The target is a lipocalin-like domain-containing protein from Phycisphaerae, and the sequence used here may represent just one of its domains. The binding site lies mostly on beta strands, with a few loop residues, and mixes small or nonpolar side chains with polar and charged ones.

Target sequence: MLRLRSTVALGLLLALPACTTSFRTSDLDGTWIGRDHTINSRGQSVTSKEIVLQVDDNGLINGTTTWALIDGAGGNDGDAPVAGDTEDIIGVFDATSGEFYLVETEERGFWRGRMLSRDRIQAFLVQSGDKPVAAVVRLQRRTD

The binder is a nanobody of 112 residues, which meets the target through its three complementarity-determining regions (CDRs) and part of its framework.

Starting design: EVQLVESGGGLVQAGGSLRLSCVASGITIKFLLMAWYRQPPGNERDWVATIFFDDISYADSVKGRFTVSRDNAKNTLYLQMNSLEPEDTATYYCWDANNKIWGQGTLVTVSS

Modelled complex:
């Protein structure tokens, strides 16, 4: 009859301090800028992006997104603004998770993002249909 | 009321230079995406250049010859056009991306 001896090593489980998210709804408020690669039906571009967010106490968002061509194919289609445009957005922010969602009010663009810190955000921009767009957008807070 | 007014167009010889102005009122253009477009006679409106803060881009056909600048104190956008060619003949428009507003245009004619 073989006896297994279990030695439970009393390992000190050092609980690393969880990186607690302490975002408030106002932490997403402001202007966010960066440059990213974008792909659409015409090809690849490097674009400058700006997102202006006005976030209320309930986490509701109004704002704008702007893109400006730096290099590459430019915008979809033959629309007049092939090298930049500004779109109105609405959205929601969950300060507990740091996640936010934006929709463009006059195009089919959708943003899914999160706060990385009080000064950095990351989002996916996607739009399907006639004017397809996809990008990973990394933005930092503009300090003026 | 937002308004854009272009000026500075005219007749110029090939190889010459011209500076266009776009004076804005009712908005502050410093923070806006602004652009120059042109419409050659009998053709569609073509993109020329875009400015957004420090990011400026040009159509390939004008790179190295045209320069966009902005005077924030005068709320005015400029297009400096050098080494003009007959193919640059067009009505030139400025455009405000936020309000989707065009100016009235200014005609540039480049003769051989």
């Amino acid at each position: 009859m073989l006896r297994l001896r279990s030695t439970v090593a009393l390992g000190l489980l050092l609980a690393l301090p969880a990186c607690t998210t302490s975002f408030r709804t106002s932490d997403l408020d402001g202007t966010w800028i960066g440059r990213d690669h974008t792909i659409n039906s015409r090809g690849q571009s490097v674009t400058s992006k700006e997102i202006v967010l006005q976030v209320d106490d309930n986490g509701l968002i109004n704002g704008t997104t702007t893109w400006a061509l730096i290099d590459g194919a430019g915008g979809n289609d033959g629309d007049a603004p092939v090298a930049g445009d500004t779109e109105d957005i609405i959205g929601v922010f969950d300060a507990t998770s740091g996640e936010f969602y934006l929709v463009e009010t006059e195009e089919r663009g959708f943003w899914r993002g999160r706060m990385l810190s009080r000064d950095r955000i990351q989002a996916f921009l996607v739009q399907s249909g006639d004017k397809p767009v996809a990008a990973v957008v990394r933005l930092q807070r503009r300090t003026d | 009321e937002v308004q854009l007014v272009e000026s500075g167009g005219g007749l110029v010889q090939a190889g010459g230079s011209l500076r266009l102005s776009c004076v804005a009122s009712g908005i502050t253009i410093k923070f806006l995406l602004m652009a120059w477009y042109r419409q050659p006679p009998g053709n569609e409106r073509d993109w020329v250049a875009t400015i957004f803060f420090d990011d400026i881009s040009y159509a390939d056909s004008v790179k190295g010859r045209f320069t966009v600048s902005r005077d924030n104190a005068k709320n005015t956008l400029y297009l400096q056009m050098n080494s003009l060619e007959p193919e640059d003949t067009a009505t030139y428009y400025c455009w405000d991306a936020n309000n989707k507003i065009w100016g009235q245009g200014t005609l540039v004619t480049v003769s051989s």

Residues are numbered sequentially along each chain, not by an antibody convention. All structures and binding effects described here come from computed models, and none has been measured.

## Trial 1: Ser57Ile

The binder's Ser57, in CDR2, forms a hydrogen bond with the backbone of the target's Leu69. When the Ser57Ile variant is examined, the result is a large predicted loss of binding relative to the starting design.

The variant has no reliably modelled pose, so its contacts cannot be read. Isoleucine lacks a hydroxyl, and the likely cost is the backbone hydrogen bond, perhaps compounded by extra bulk.

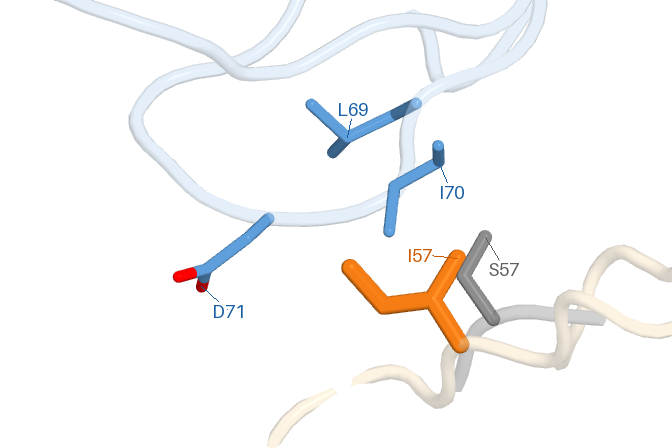
Ser57Ile is shown beside the target's Leu69, Ile70 and Asp71, with the old side chain in gray, the new one in orange and target residues in blue. These views use one predicted model apiece and draw its polar contacts as dashes; the text goes by what most predictions agree on, which may be fewer bonds.

## Trial 2: Phe53Lys and Asp55Ser

Both substitutions fall in CDR2. Phe53 only grazes the target's Glu50 and Arg142, whereas Asp55 forms a salt bridge with the target's Arg35, hydrogen-bonds to Ser48 and rests against Ile70. The pair is predicted to reduce affinity.

Again the model settles on no dependable pose. Serine cannot replace the salt bridge, and lysine may be repelled by Arg142, but the two effects cannot be separated.

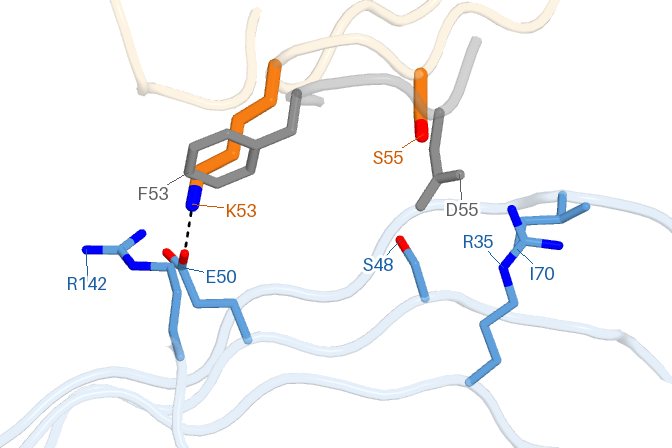
Phe53Lys and Asp55Ser are shown with the target's Arg35, Ser48, Glu50, Ile70 and Arg142.

## Trial 3: Leu33Pro and Phe52Leu

The binder's Leu33, in CDR1, lies against the target's Thr66, Ala68 and Gly84. Phe52, in CDR2, shares Thr66 and Ala68 and also touches the target's Glu50. According to the prediction, Leu33Pro with Phe52Leu makes the binder much worse at holding the target.

No trustworthy pose emerges. Both replacements shrink side chains that cover the same patch, and proline may also distort the binder's backbone. Either change could be responsible.

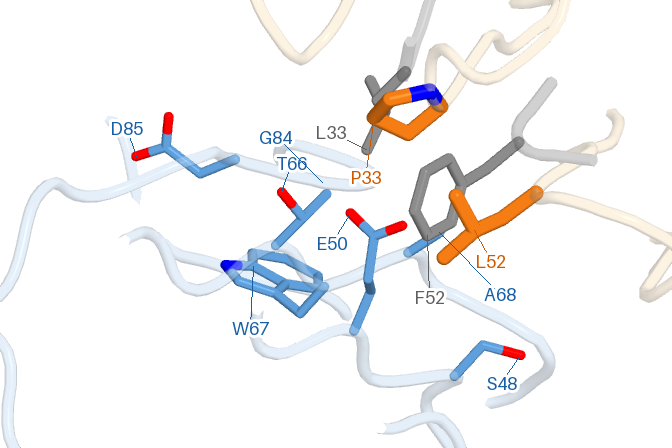
Leu33Pro and Phe52Leu are shown near the target's Glu50, Thr66, Ala68 and Gly84.

## Trial 4: Lys100Asp

In CDR3, Lys100 makes a salt bridge with the target's Asp85 and a hydrogen bond to the backbone of Thr86. With Lys100Asp, the binder is expected to bind far more loosely.

The placement of this variant is uncertain, but the chemistry suggests a cause. Reversing the charge replaces attraction to Asp85 with repulsion, and a carboxylate cannot donate a hydrogen bond as lysine does.

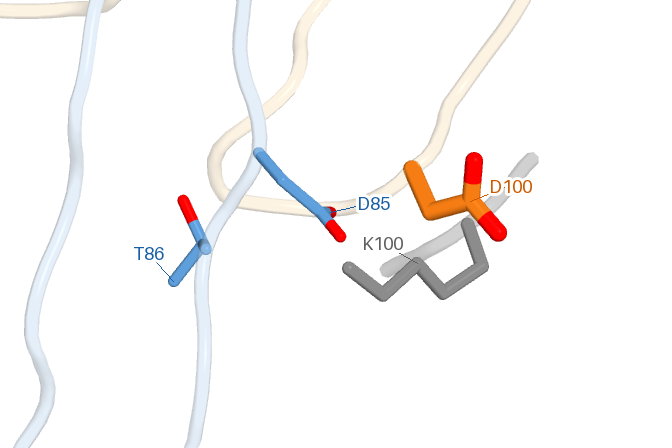
Lys100Asp is shown with the target's Asp85 and Thr86.

## Trial 5: Ala97Pro and Lys100Arg

Ala97, also in CDR3, sits against the target's Asp85, the salt-bridge partner of Lys100. The binder bearing Ala97Pro and Lys100Arg falls far below the starting design in predicted binding.

The model gives no firm pose to inspect. Arginine preserves the positive charge, so a proline-induced change in loop shape is a plausible cause, although neither substitution is tested alone.

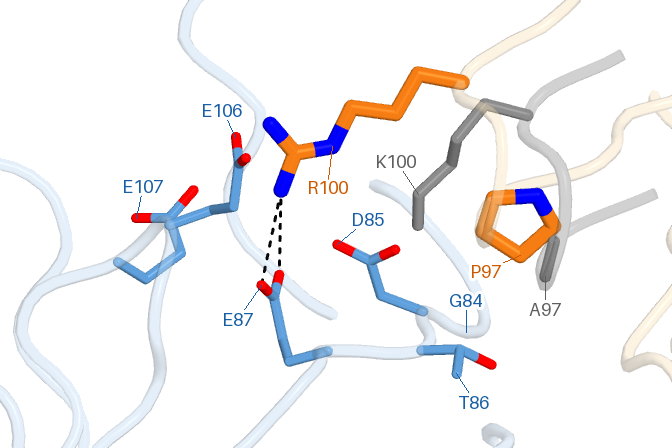
Ala97Pro and Lys100Arg are shown near the target's Gly84, Asp85 and Thr86.

## Trial 6: Thr50Ile

The binder's Thr50, in CDR2, makes only glancing contact with the target's Ala83. For the Thr50Ile variant, the computed result is a gain in binding over the starting design.

Ile50 now packs against Ala83, and the binder's framework residue Trp47 gains contact with the target's Leu69. Isoleucine keeps the branched shape of threonine while exchanging its hydroxyl for a larger nonpolar group, which probably fills this hydrophobic spot better. The variant becomes the best design so far.

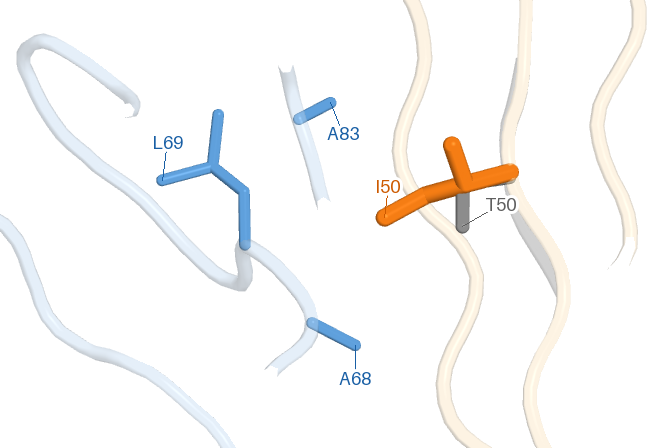
Thr50Ile is shown with the target's Ala68, Leu69 and Ala83.

## Trial 7: Ile50Leu

The newly installed Ile50, which rests on the target's Ala83, is exchanged for its isomer. The prediction classes Ile50Leu as affinity-reducing relative to the best design so far.

Leucine keeps the Ala83 contact and also reaches the target's Ala68 and Leu69, so the contacts do not explain the loss. Branching next to the backbone may suit this position better. Ile50 stays.

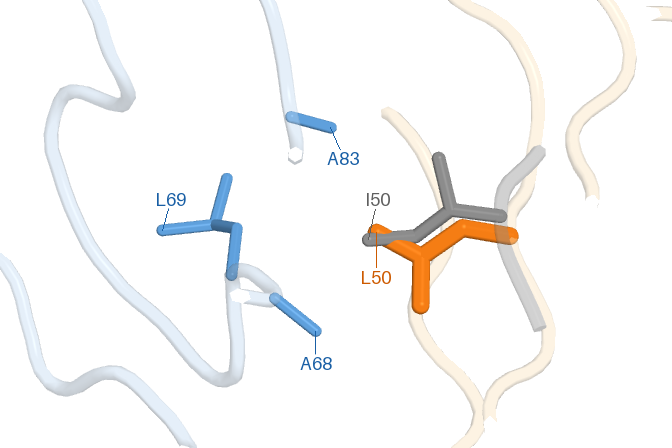
Ile50Leu is shown with the target's Ala68, Leu69 and Ala83.

## Trial 8: Met34Leu and Phe53Tyr

Met34, in CDR1, has no persistent contact with the target, while Phe53 now leans on the target's Arg142. According to the prediction, Met34Leu with Phe53Tyr makes the binder better at holding the target.

Tyr53 packs against the target's Ile33, Glu50 and Arg142 and hydrogen-bonds to the last two. In the binder's CDR1, Phe31 gains contact with Arg142, and Leu33 trades the target's Ala68 for Asp85. Ala97 loses its Asp85 contact.

Tyrosine plausibly suits this charged patch because it keeps the ring and adds a hydroxyl that can both donate and accept hydrogen bonds. Leu34 remains out of contact, but an indirect contribution cannot be excluded. Both substitutions are carried forward.

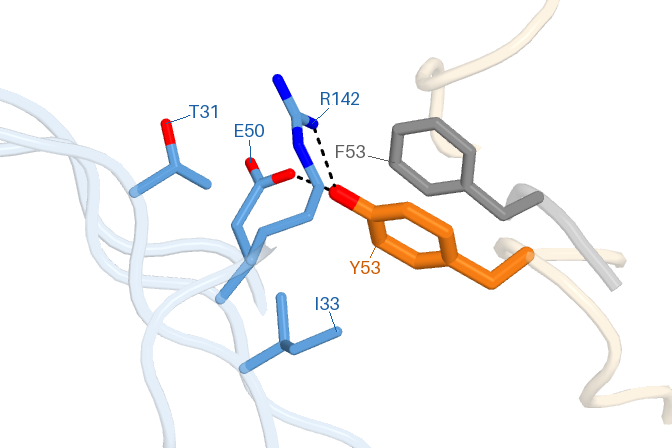
Phe53Tyr is shown with the target's Thr31, Ile33, Glu50 and Arg142.

## Trial 9: Tyr53Arg and Asp55His

Tyr53 links the target's Glu50 and Arg142 and touches its Ile33, while Asp55 engages the target's Arg35, Ser48 and Ile70. With Tyr53Arg and Asp55His, the binder is expected to bind more loosely than the best design so far.

Arg53 forms a salt bridge with Glu50 but brings its positive charge close to Arg142. His55 touches the target's Ala68 and Ile70 and hydrogen-bonds to the Leu69 backbone, giving up Arg35 and Ser48. Repulsion at one position and a lost salt bridge at the other may both contribute. Neither substitution is kept.

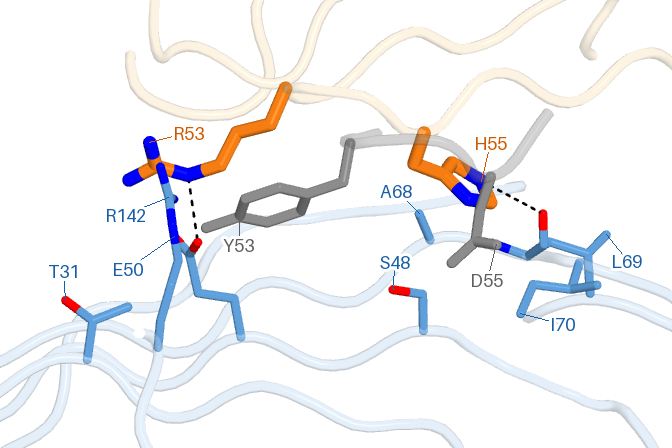
Tyr53Arg and Asp55His are shown near the target's Ser48, Glu50, Leu69, Ile70 and Arg142.

## Trial 10: Asn98Arg

At this stage Asn98, in CDR3, merely brushes the target's Thr66 and Thr86. The binder bearing Asn98Arg outperforms the best design so far in predicted binding.

Arg98 reaches the target's Glu50 to form a salt bridge, and the binder's Ala97 regains contact with Asp85. The long, positive side chain probably helps by pairing with Glu50 while Tyr53 stays in place. Asn98Arg is carried forward.

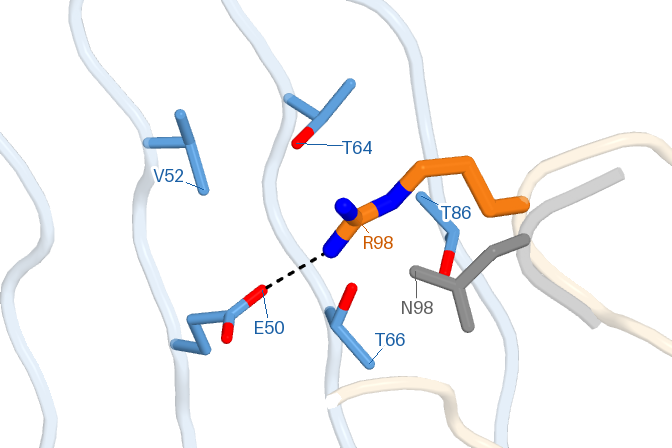
Asn98Arg is shown with the target's Glu50, Thr64, Thr66 and Thr86.

## Trial 11: Phe31Ser and Lys100Arg

The binder's Phe31 rests on the target's Arg142, and Lys100 still holds Asp85 and the Thr86 backbone. Combining Phe31Ser with Lys100Arg gives a predicted loss of binding relative to the best design so far.

Arg100 reproduces both interactions of lysine. Ser31, however, scarcely reaches the target's Glu50 and Arg142, and Tyr53 loses contact with the target's Ile33. This points toward removal of the aromatic ring as the cause, without proving it. Both substitutions are discarded.

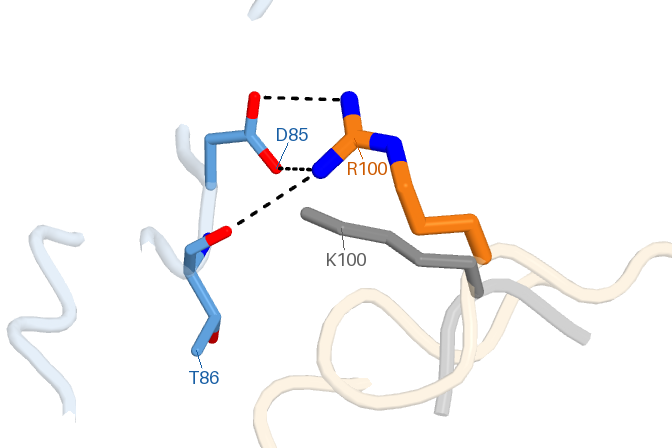
Lys100Arg is shown with the target's Asp85 and Thr86.

## Trial 12: Ser57Thr

Ser57 now hydrogen-bonds to the target's backbone at both Leu69 and Ile70. The prediction classes Ser57Thr as roughly affinity-neutral.

Thr57 keeps the Leu69 hydrogen bond and packs against that residue, but loses the bond to Ile70. The binder's Ile50 shifts from the target's Gly84 toward Ala68 and Leu69. Since threonine is tolerated here and isoleucine fares poorly in the first trial, the hydroxyl appears to matter more than the absence of branching. Ser57 is retained.

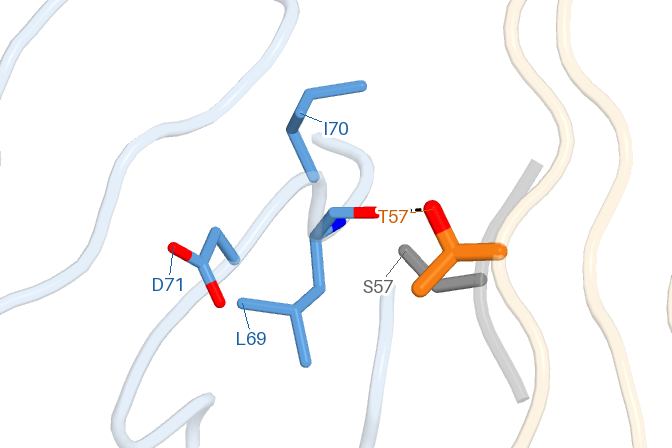
Ser57Thr is shown with the target's Leu69, Ile70 and Asp71.

## Trial 13: Asp55Thr and Arg98Gln

Each original residue forms a salt bridge: Asp55 with the target's Arg35, and Arg98 with the target's Glu50. According to the prediction, Asp55Thr with Arg98Gln makes the binder worse at holding the target.

Thr55 preserves the Ser48 hydrogen bond and the Ile70 contact, and Gln98 settles against the target's Thr86. Both salt bridges disappear, as does the bond from Ser57 to the Ile70 backbone. Neutral polar groups seem to be inadequate replacements, although the share of each is unknown. The charged residues stay.

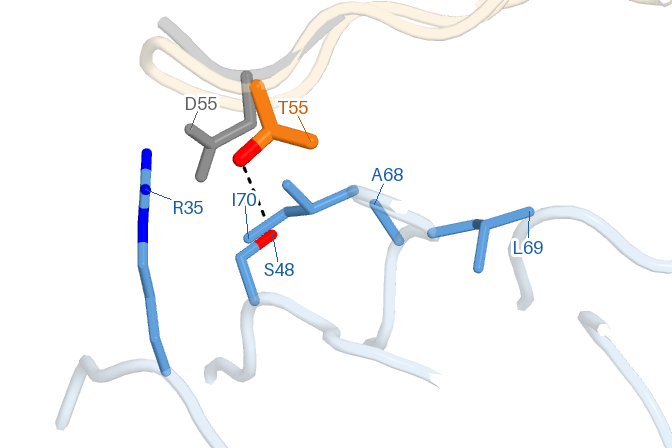
Asp55Thr is shown with the target's Arg35, Ser48 and Ile70.

## Trial 14: Phe52Asn

Phe52 spreads its ring across the target's Glu50, Thr66 and Ala68. With Phe52Asn, the binder is expected to bind far more loosely than the best design so far.

Asn52 turns to the target's Ser48 and hydrogen-bonds to it, and the whole pose shifts. CDR3 picks up contacts with Gly84 and Thr86, but the binder's Leu33 loses Gly84, and Ile50 loses both Ala83 and Gly84. The broad ring probably seats the binder on the strands in a way that a small polar group cannot. Phe52 is kept.

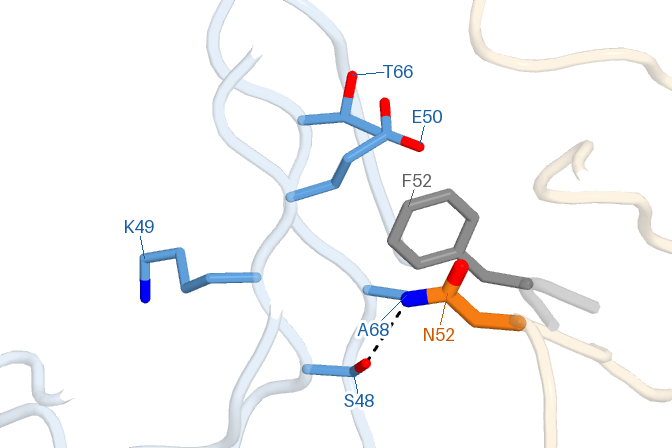
Phe52Asn is shown with the target's Ser48, Glu50, Thr66 and Ala68.

## Trial 15: Ala97Lys

Ala97 presents its methyl group to the target's Asp85. The binder bearing Ala97Lys falls well short of the best design so far, with a large drop in predicted binding.

Lys97 does form a salt bridge with Asp85, and Arg98 gains a hydrogen bond to the target's Thr66. However, the binder's Trp95 loses contact with Asp85, Trp47 with Leu69, and Ile50 with Gly84. A long side chain probably disturbs the close fit, while adding little at an aspartate already paired with Lys100. Ala97 remains.

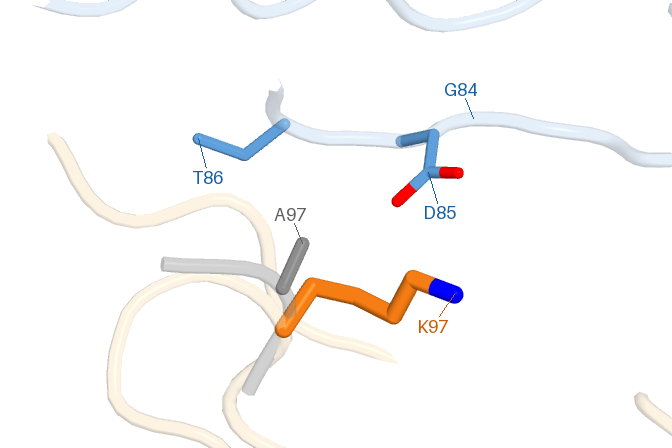
Ala97Lys is shown with the target's Gly84, Asp85 and Thr86.

## The final design

The best design overall is that of trial 10, carrying Met34Leu, Thr50Ile, Phe53Tyr and Asn98Arg. It is predicted to bind far better than the starting design, and its interface is modelled with confidence.

Final design: EVQLVESGGGLVQAGGSLRLSCVASGITIKFLLLAWYRQPPGNERDWVAIIFYDDISYADSVKGRFTVSRDNAKNTLYLQMNSLEPEDTATYYCWDARNKIWGQGTLVTVSS

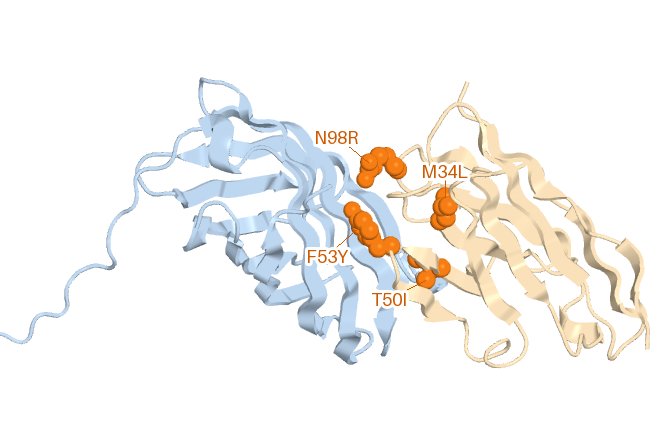
The whole final complex is shown with the target in pale blue, the binder in pale orange and the side chains that differ from the start as orange spheres.

## What the target wants from a binder

The predictions favor nonpolar cover for the target's Thr66, Ala68, Leu69, Ala83 and Gly84. The binder supplies it with Leu33, Trp47, an aromatic ring at position 52, and isoleucine in preference to threonine or leucine at position 50.

Around this patch, they favor matched polar groups. The binder's Tyr53 links the target's Glu50 and Arg142, with Phe31 alongside. Asp55 pairs with the target's Arg35, Arg98 with Glu50, and Lys100 with Asp85. Position 57 suits a small hydroxyl-bearing residue facing the target's backbone, and position 97 suits a small residue that leaves Trp95 against Asp85.

The clearest things to avoid are a negative charge at binder position 100, a small polar residue at 52, isoleucine at 57 and lysine at 97. Proline at 33 or 97, a positive charge at 53, and loss of Phe31 or Asp55 also look unfavorable, though each is seen only alongside another substitution. An added contact or salt bridge is no guarantee of better predicted binding, particularly when it disturbs the surrounding packing.